# A nanobody against a LysR family regulator

Let's begin with a glutamate. It sits in a helix of our target, a LysR family transcriptional regulator from Gammaproteobacteria, and all three CDR loops of our nanobody converge on it. Nobody has measured binding here: every structure and outcome comes from computation.

The target, possibly a single domain of the protein: MRDDLNAIPVFVTVVESGNFASAAAILHVTRSAVGKTIARLEARLGVALFQRTTRRQLLTEEGEQFYLQCREALERIREAEETLPARQR

The starting nanobody: QVQLVESGGGLVQAGGSLRLSCAASGRTDSIIMVGWFRQAPGKERDIVAAILGYGGRTYYADSVKGRFTISRDNAKNTVYLQMNSLKPEDTAVYYCNANTLLRGSGYLSDSWGQGTQVTVSS

Numbering runs sequentially along each chain, without an antibody scheme. Our glutamate is target E16. The binder's I32, M33 and L52 rest against it, R57 pairs with its charge, and N99 hydrogen-bonds to its backbone. Further along, CDR3 follows the target loop containing Q57, L58 and L59.

A script picks the changes, always in the binder. We compare each candidate with the reference, the best design so far, beginning with the starting nanobody.

## 1. Y59E + N99S + L101M

Once Y59E + N99S + L101M is in the sequence, predicted affinity is far lower. In the reference, binder Y59 covers target A25 and I26, N99 bonds to the backbone of target E16 and S17, and L101 leans on target Y67. The candidate has no reliable modelled placement. A charge facing a nonpolar patch could be responsible, as could a serine too short for those bonds, but we can't separate the changes.

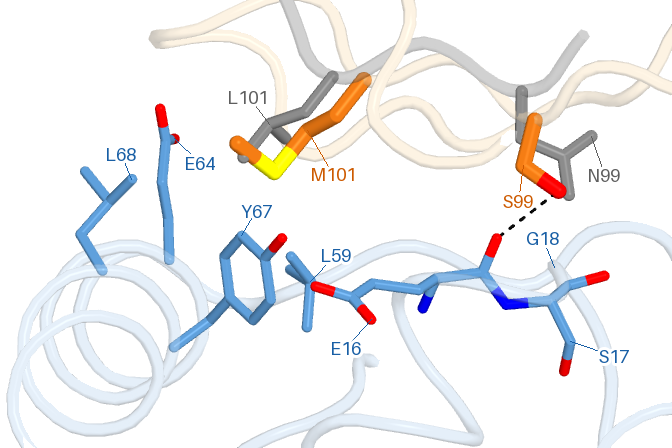
L101M and N99S near target E16, S17 and Y67, with old side chains gray, new ones orange and target residues blue. Only one of the repeated predictions is pictured each time, with dashes for its possible hydrogen bonds; a bond that most other predictions lack is treated as absent in the text.

## 2. I32D + G104N + S105R

With I32D + G104N + S105R, the modelled association deteriorates sharply, and again the complex is too uncertain to read. Binder I32 normally touches target V15 and E16, while the G104 backbone bonds to target E64 and S105 only grazes the surface. Aspartate beside E16 would bring like charges together, which makes it a suspect, though an unproven one.

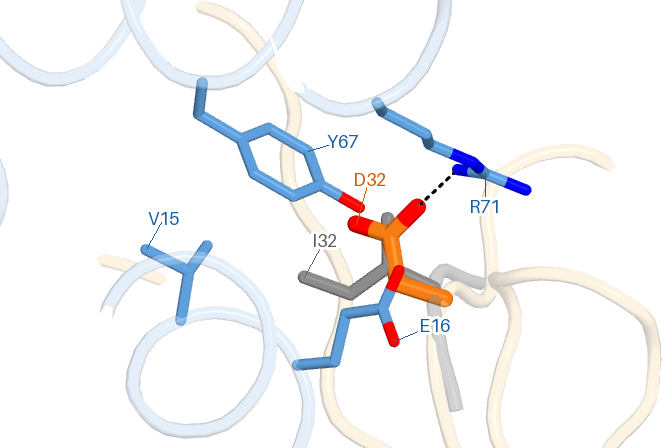
I32D with target V15, E16, Y67 and R71.

## 3. L52F

Predicted affinity for the L52F variant goes down. In CDR2, the leucine spans target E16 and I26. Phenylalanine keeps only E16, and a new contact between binder Y54 and target E75 doesn't compensate. Both side chains are hydrophobic, so the likely problem is the size and shape of the ring.

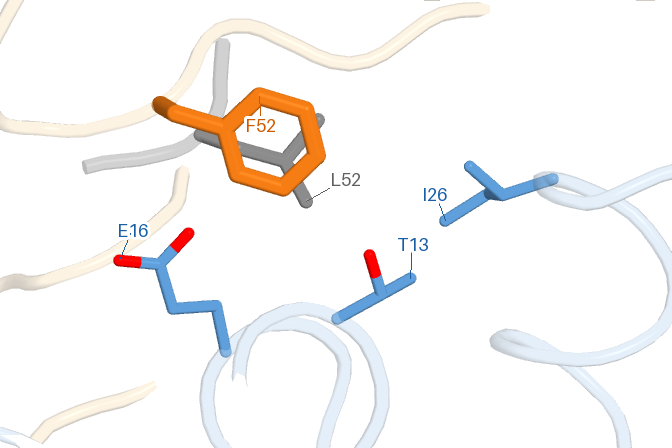
L52F with target T13, E16 and I26.

## 4. S105I

S105I seems to diminish predicted affinity. The CDR3 serine brushes target L58, L59 and E64, and isoleucine brushes only L59 and E64. Such faint contacts hardly explain the result. Perhaps a branched, greasy side chain sits awkwardly in this glycine-rich stretch.

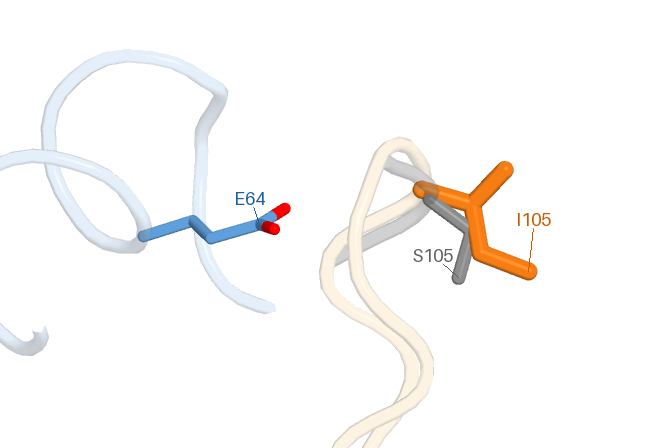
S105I beside target E64.

## 5. R57G + L101F + L102I

For R57G + L101F + L102I, the computed call is worse. Phenylalanine widens position 101's reach from target Y67 to L59, E64 and L68 as well. But glycine gives up the salt bridge to target E16, and I102 loses the leucine's glancing touch on E64. Neighbours shift too: binder Y54 leaves target R71 for a backbone bond to E16, and G106 lets go of E64. Notice that one residue can touch more while the whole design fares worse.

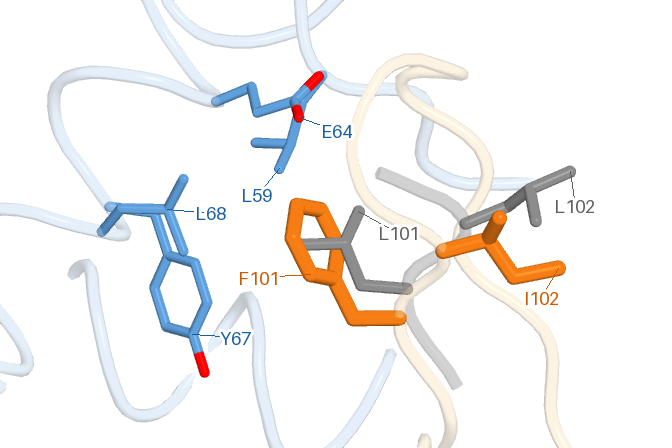
L101F and L102I with target L59, E64, Y67 and L68.

## 6. L52Y

Once L52Y is in, expected affinity is much lower. Where leucine fits against target E16 and I26, tyrosine yields no dependable complex. Put that beside phenylalanine, and we can infer that the space is tight for a ring and tighter still with a hydroxyl added.

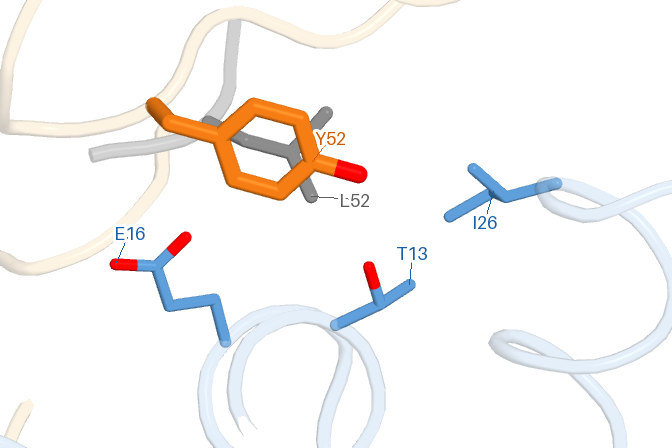
L52Y with target T13, E16 and I26.

## 7. G106L

With G106L, the predicted association weakens. This CDR3 glycine uses its backbone to bond with both the backbone of target L59 and target E64. Leucine keeps the L59 bond and reaches target E61, but E64 is lost, while binder G55 picks up a bond to target E75. Plausibly, having no side chain lets the loop lie close here.

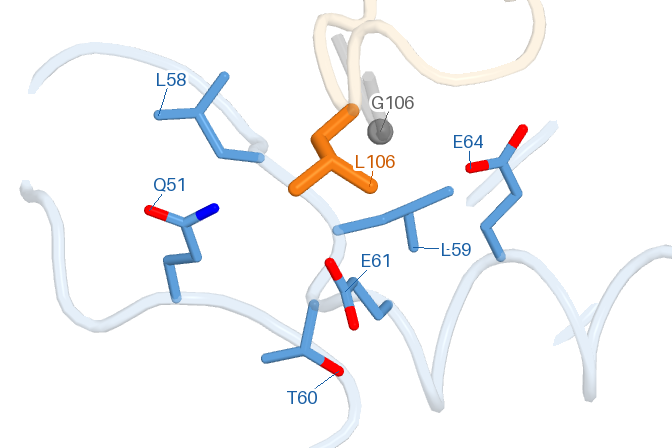
G106L with target L58, L59, E61 and E64.

## 8. Y54W + Y59I + N99T

Predicted affinity for Y54W + Y59I + N99T drops steeply, leaving no trustworthy structure. These changes disturb binder Y54 against target R71, Y59 over target A25 and I26, and N99 at the backbone of target E16 and S17. Our first candidate also replaced Y59 and N99, which suggests that at least one matters, without telling us which.

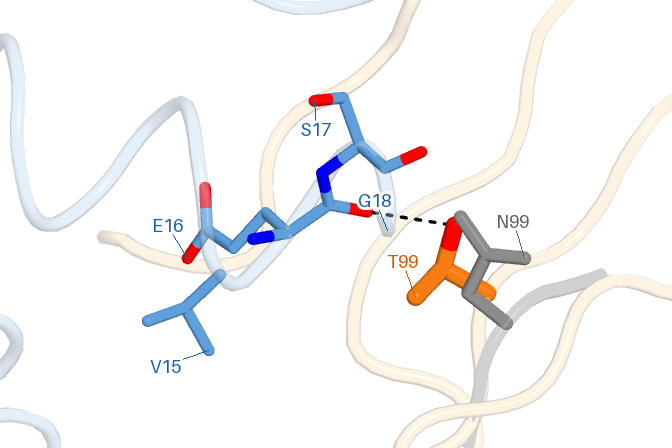
N99T with target V15, E16, S17 and G18.

## 9. G104N

G104N seems to leave predicted affinity intact. The bond to target E64 comes from the binder's backbone, and asparagine makes it just as glycine does. So this change alone is unlikely to explain candidate 2. With no gain, we keep the starting design as the reference.

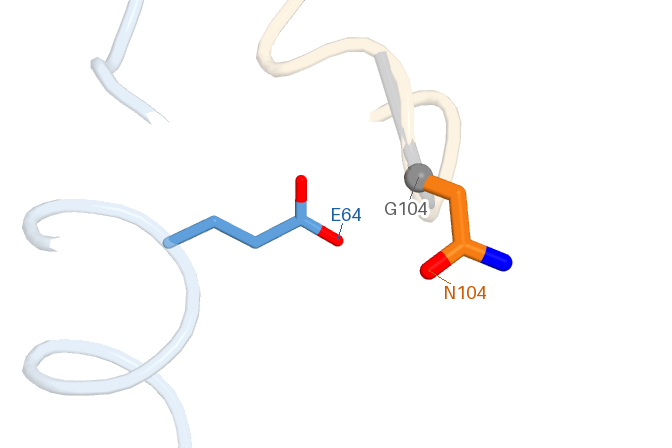
G104N beside target E64.

## 10. D110S

For D110S, the computed call is better. Neither aspartate nor serine at this CDR3 position holds on to the target, although binder I32 now also meets target Y67. The effect looks indirect, perhaps through loop shape or the removal of a charge, and the contacts don't settle it.

D110S carries forward. In this new reference, we also see binder G53 bonding to target E16, R57 to target T13, and Y107 to target R56.

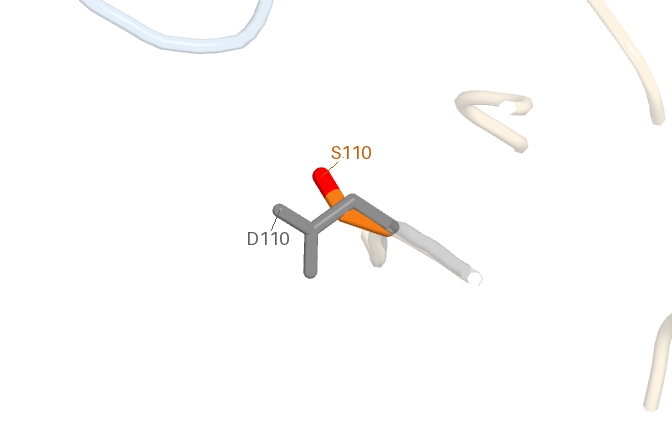
D110S, with no target residue near enough to draw.

## 11. I32T + L101F + G106A

Once I32T + L101F + G106A is in the sequence, modelled affinity is far lower. Threonine gains a bond to the backbone of target E16 but gives up isoleucine's contacts with target V15 and Y67. F101 again spreads onto target E64 and L68, and A106, like leucine before it, loses the E64 bond. Binder M33 and G53 release E16, and Y107 loses its bond to target R56. The damage may well be shared among the changes.

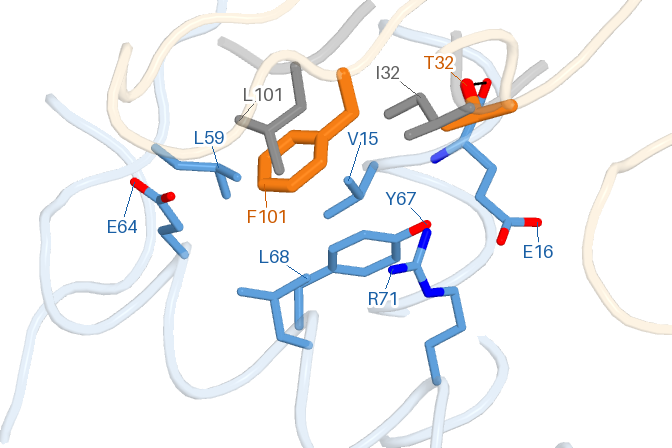
L101F and I32T with target V15, E16, E64, Y67 and L68.

## 12. L102Y

With L102Y, the predicted association seems to hold. Tyrosine, like leucine, merely skims target E64, so there is presumably room for it. Binder I32 slips off target Y67 and R103 off target L68, at no evident cost. The reference stays.

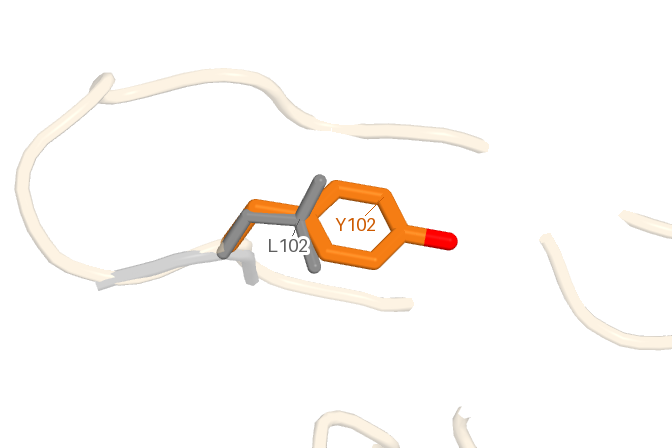
L102Y, with no target residue within drawing range.

## 13. Y59M

Predicted affinity for the Y59M variant falls. Methionine keeps target I26 but loses A25, and binder R57's new contact with target R78 doesn't make up for it. Here we finally have position 59 alone. A broad ring appears to cover this patch better than a flexible chain, which also fits the candidates carrying glutamate or isoleucine.

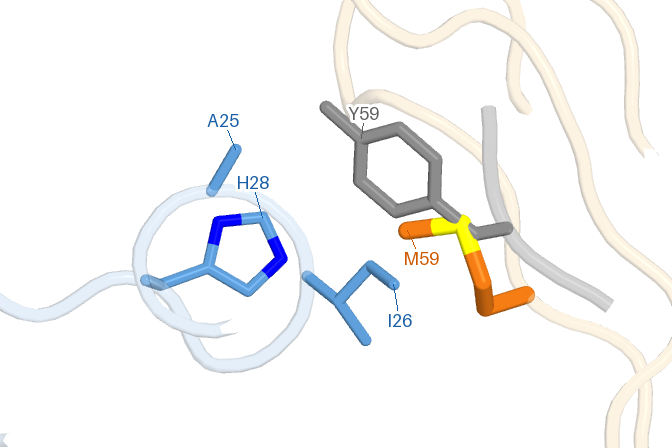
Y59M with target A25, I26 and H28.

## 14. I32V + G53N + R103H

I32V + G53N + R103H seems to diminish predicted affinity greatly. The shorter valine no longer reaches target V15. Histidine loses the arginine's contact with target L68 and only grazes E64. N53 keeps the backbone bond to target E16, while binder Y54 gains target V12, E16 and L74. As with threonine, V15 is lost from position 32, a suggestive pattern that neither candidate isolates.

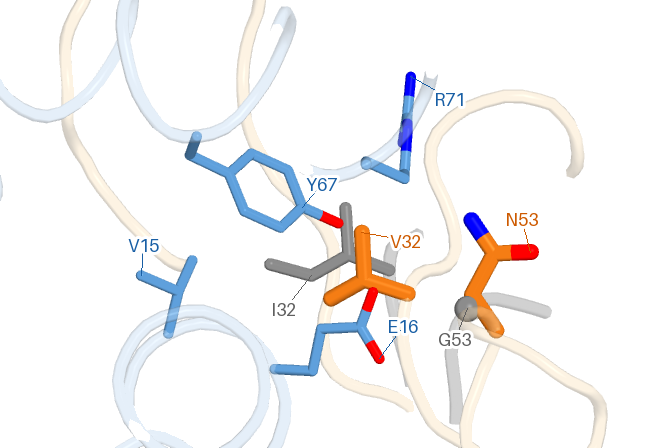
I32V and G53N with target V15, E16, Y67 and R71.

## 15. G53K + R57I + Y107M

For G53K + R57I + Y107M, the computed call is no real difference. Lysine preserves the backbone bond to target E16 and reaches target R71. Isoleucine trades the bond to target T13 for contact with R78. Methionine keeps target L58 but lets go of R56, while binder Y54 gains target V12 and E16. Gains and losses may cancel, and we keep the reference.

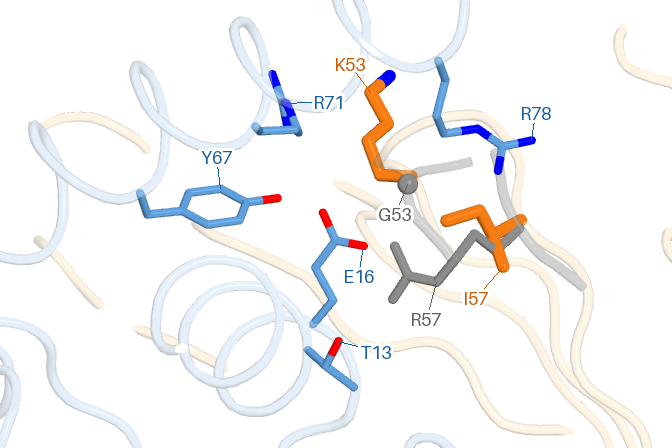
G53K and R57I with target T13, E16, R71 and R78.

## 16. T58I + L102E + Y107E

Once T58I + L102E + Y107E is in the sequence, predicted affinity is higher. Binder position 58 stays clear of the target, and 102 still just brushes target E64. E107 keeps the tyrosine's contacts with target R56 and L58, and turns the hydrogen bond with R56 into a salt bridge. Next door, binder L108 gains a backbone bond with target Q57.

In CDR2, Y54 gains target E75, while L52 loses target I26 and G53 its bond to E16. The charge pair is an attractive explanation, but these changes arrive together, and all three carry forward.

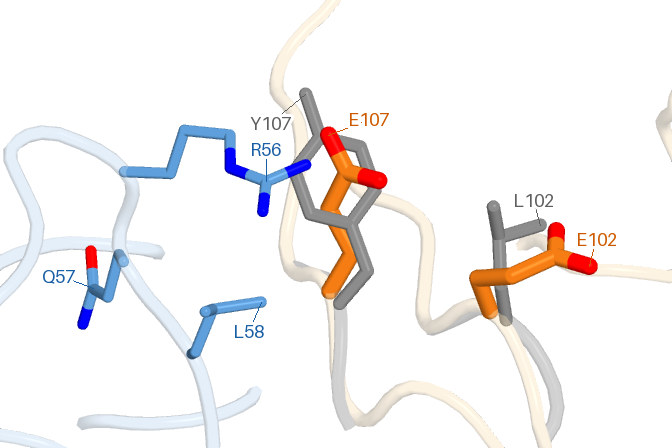
Y107E and L102E with target R56, Q57 and L58.

## What this target wants

Our best design is the starting nanobody with T58I + L102E + Y107E + D110S. It is predicted to bind better than the start, with moderate confidence in the interface.

Its sequence: QVQLVESGGGLVQAGGSLRLSCAASGRTDSIIMVGWFRQAPGKERDIVAAILGYGGRIYYADSVKGRFTISRDNAKNTVYLQMNSLKPEDTAVYYCNANTLERGSGELSSSWGQGTQVTVSS

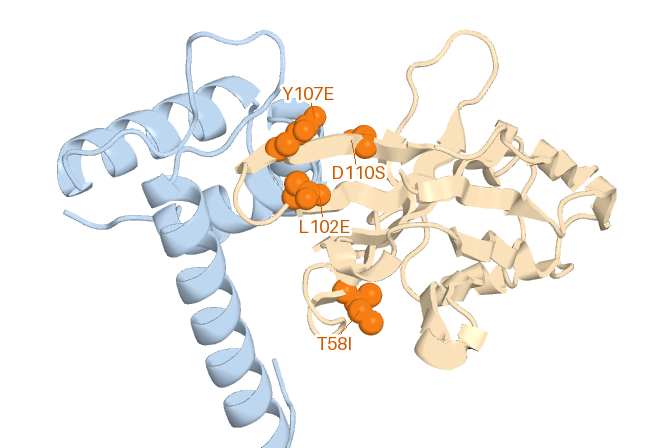
The whole final complex, with the target pale blue, the binder pale orange and side chains that differ from the start as orange spheres.

Around target V15, E16 and S17, the predictions favor hydrophobic side chains at binder I32 and M33, an amide at N99 to meet the backbone, and R57 opposite the glutamate's charge, though none is tested alone. Single changes give firmer support for leucine at binder 52 and for tyrosine at 59, over target A25 and I26.

Along the target's loop, they favor a close backbone fit, with binder G106 bonded to target L59 and L108 to target Q57. Serine suits binder 105 and 110, and the best design sets glutamate at 107 against target R56. Binder L101 covers target L59 and Y67, while R103 pairs with target E64. Positions 102 and 104 appear to allow some freedom.

The predictions argue against rings at binder 52 and bulky hydrophobic side chains at 105 or 106. More tentatively, they discourage shorter or polar residues at 32, replacing N99, and phenylalanine at 101, even though it touches more of the target.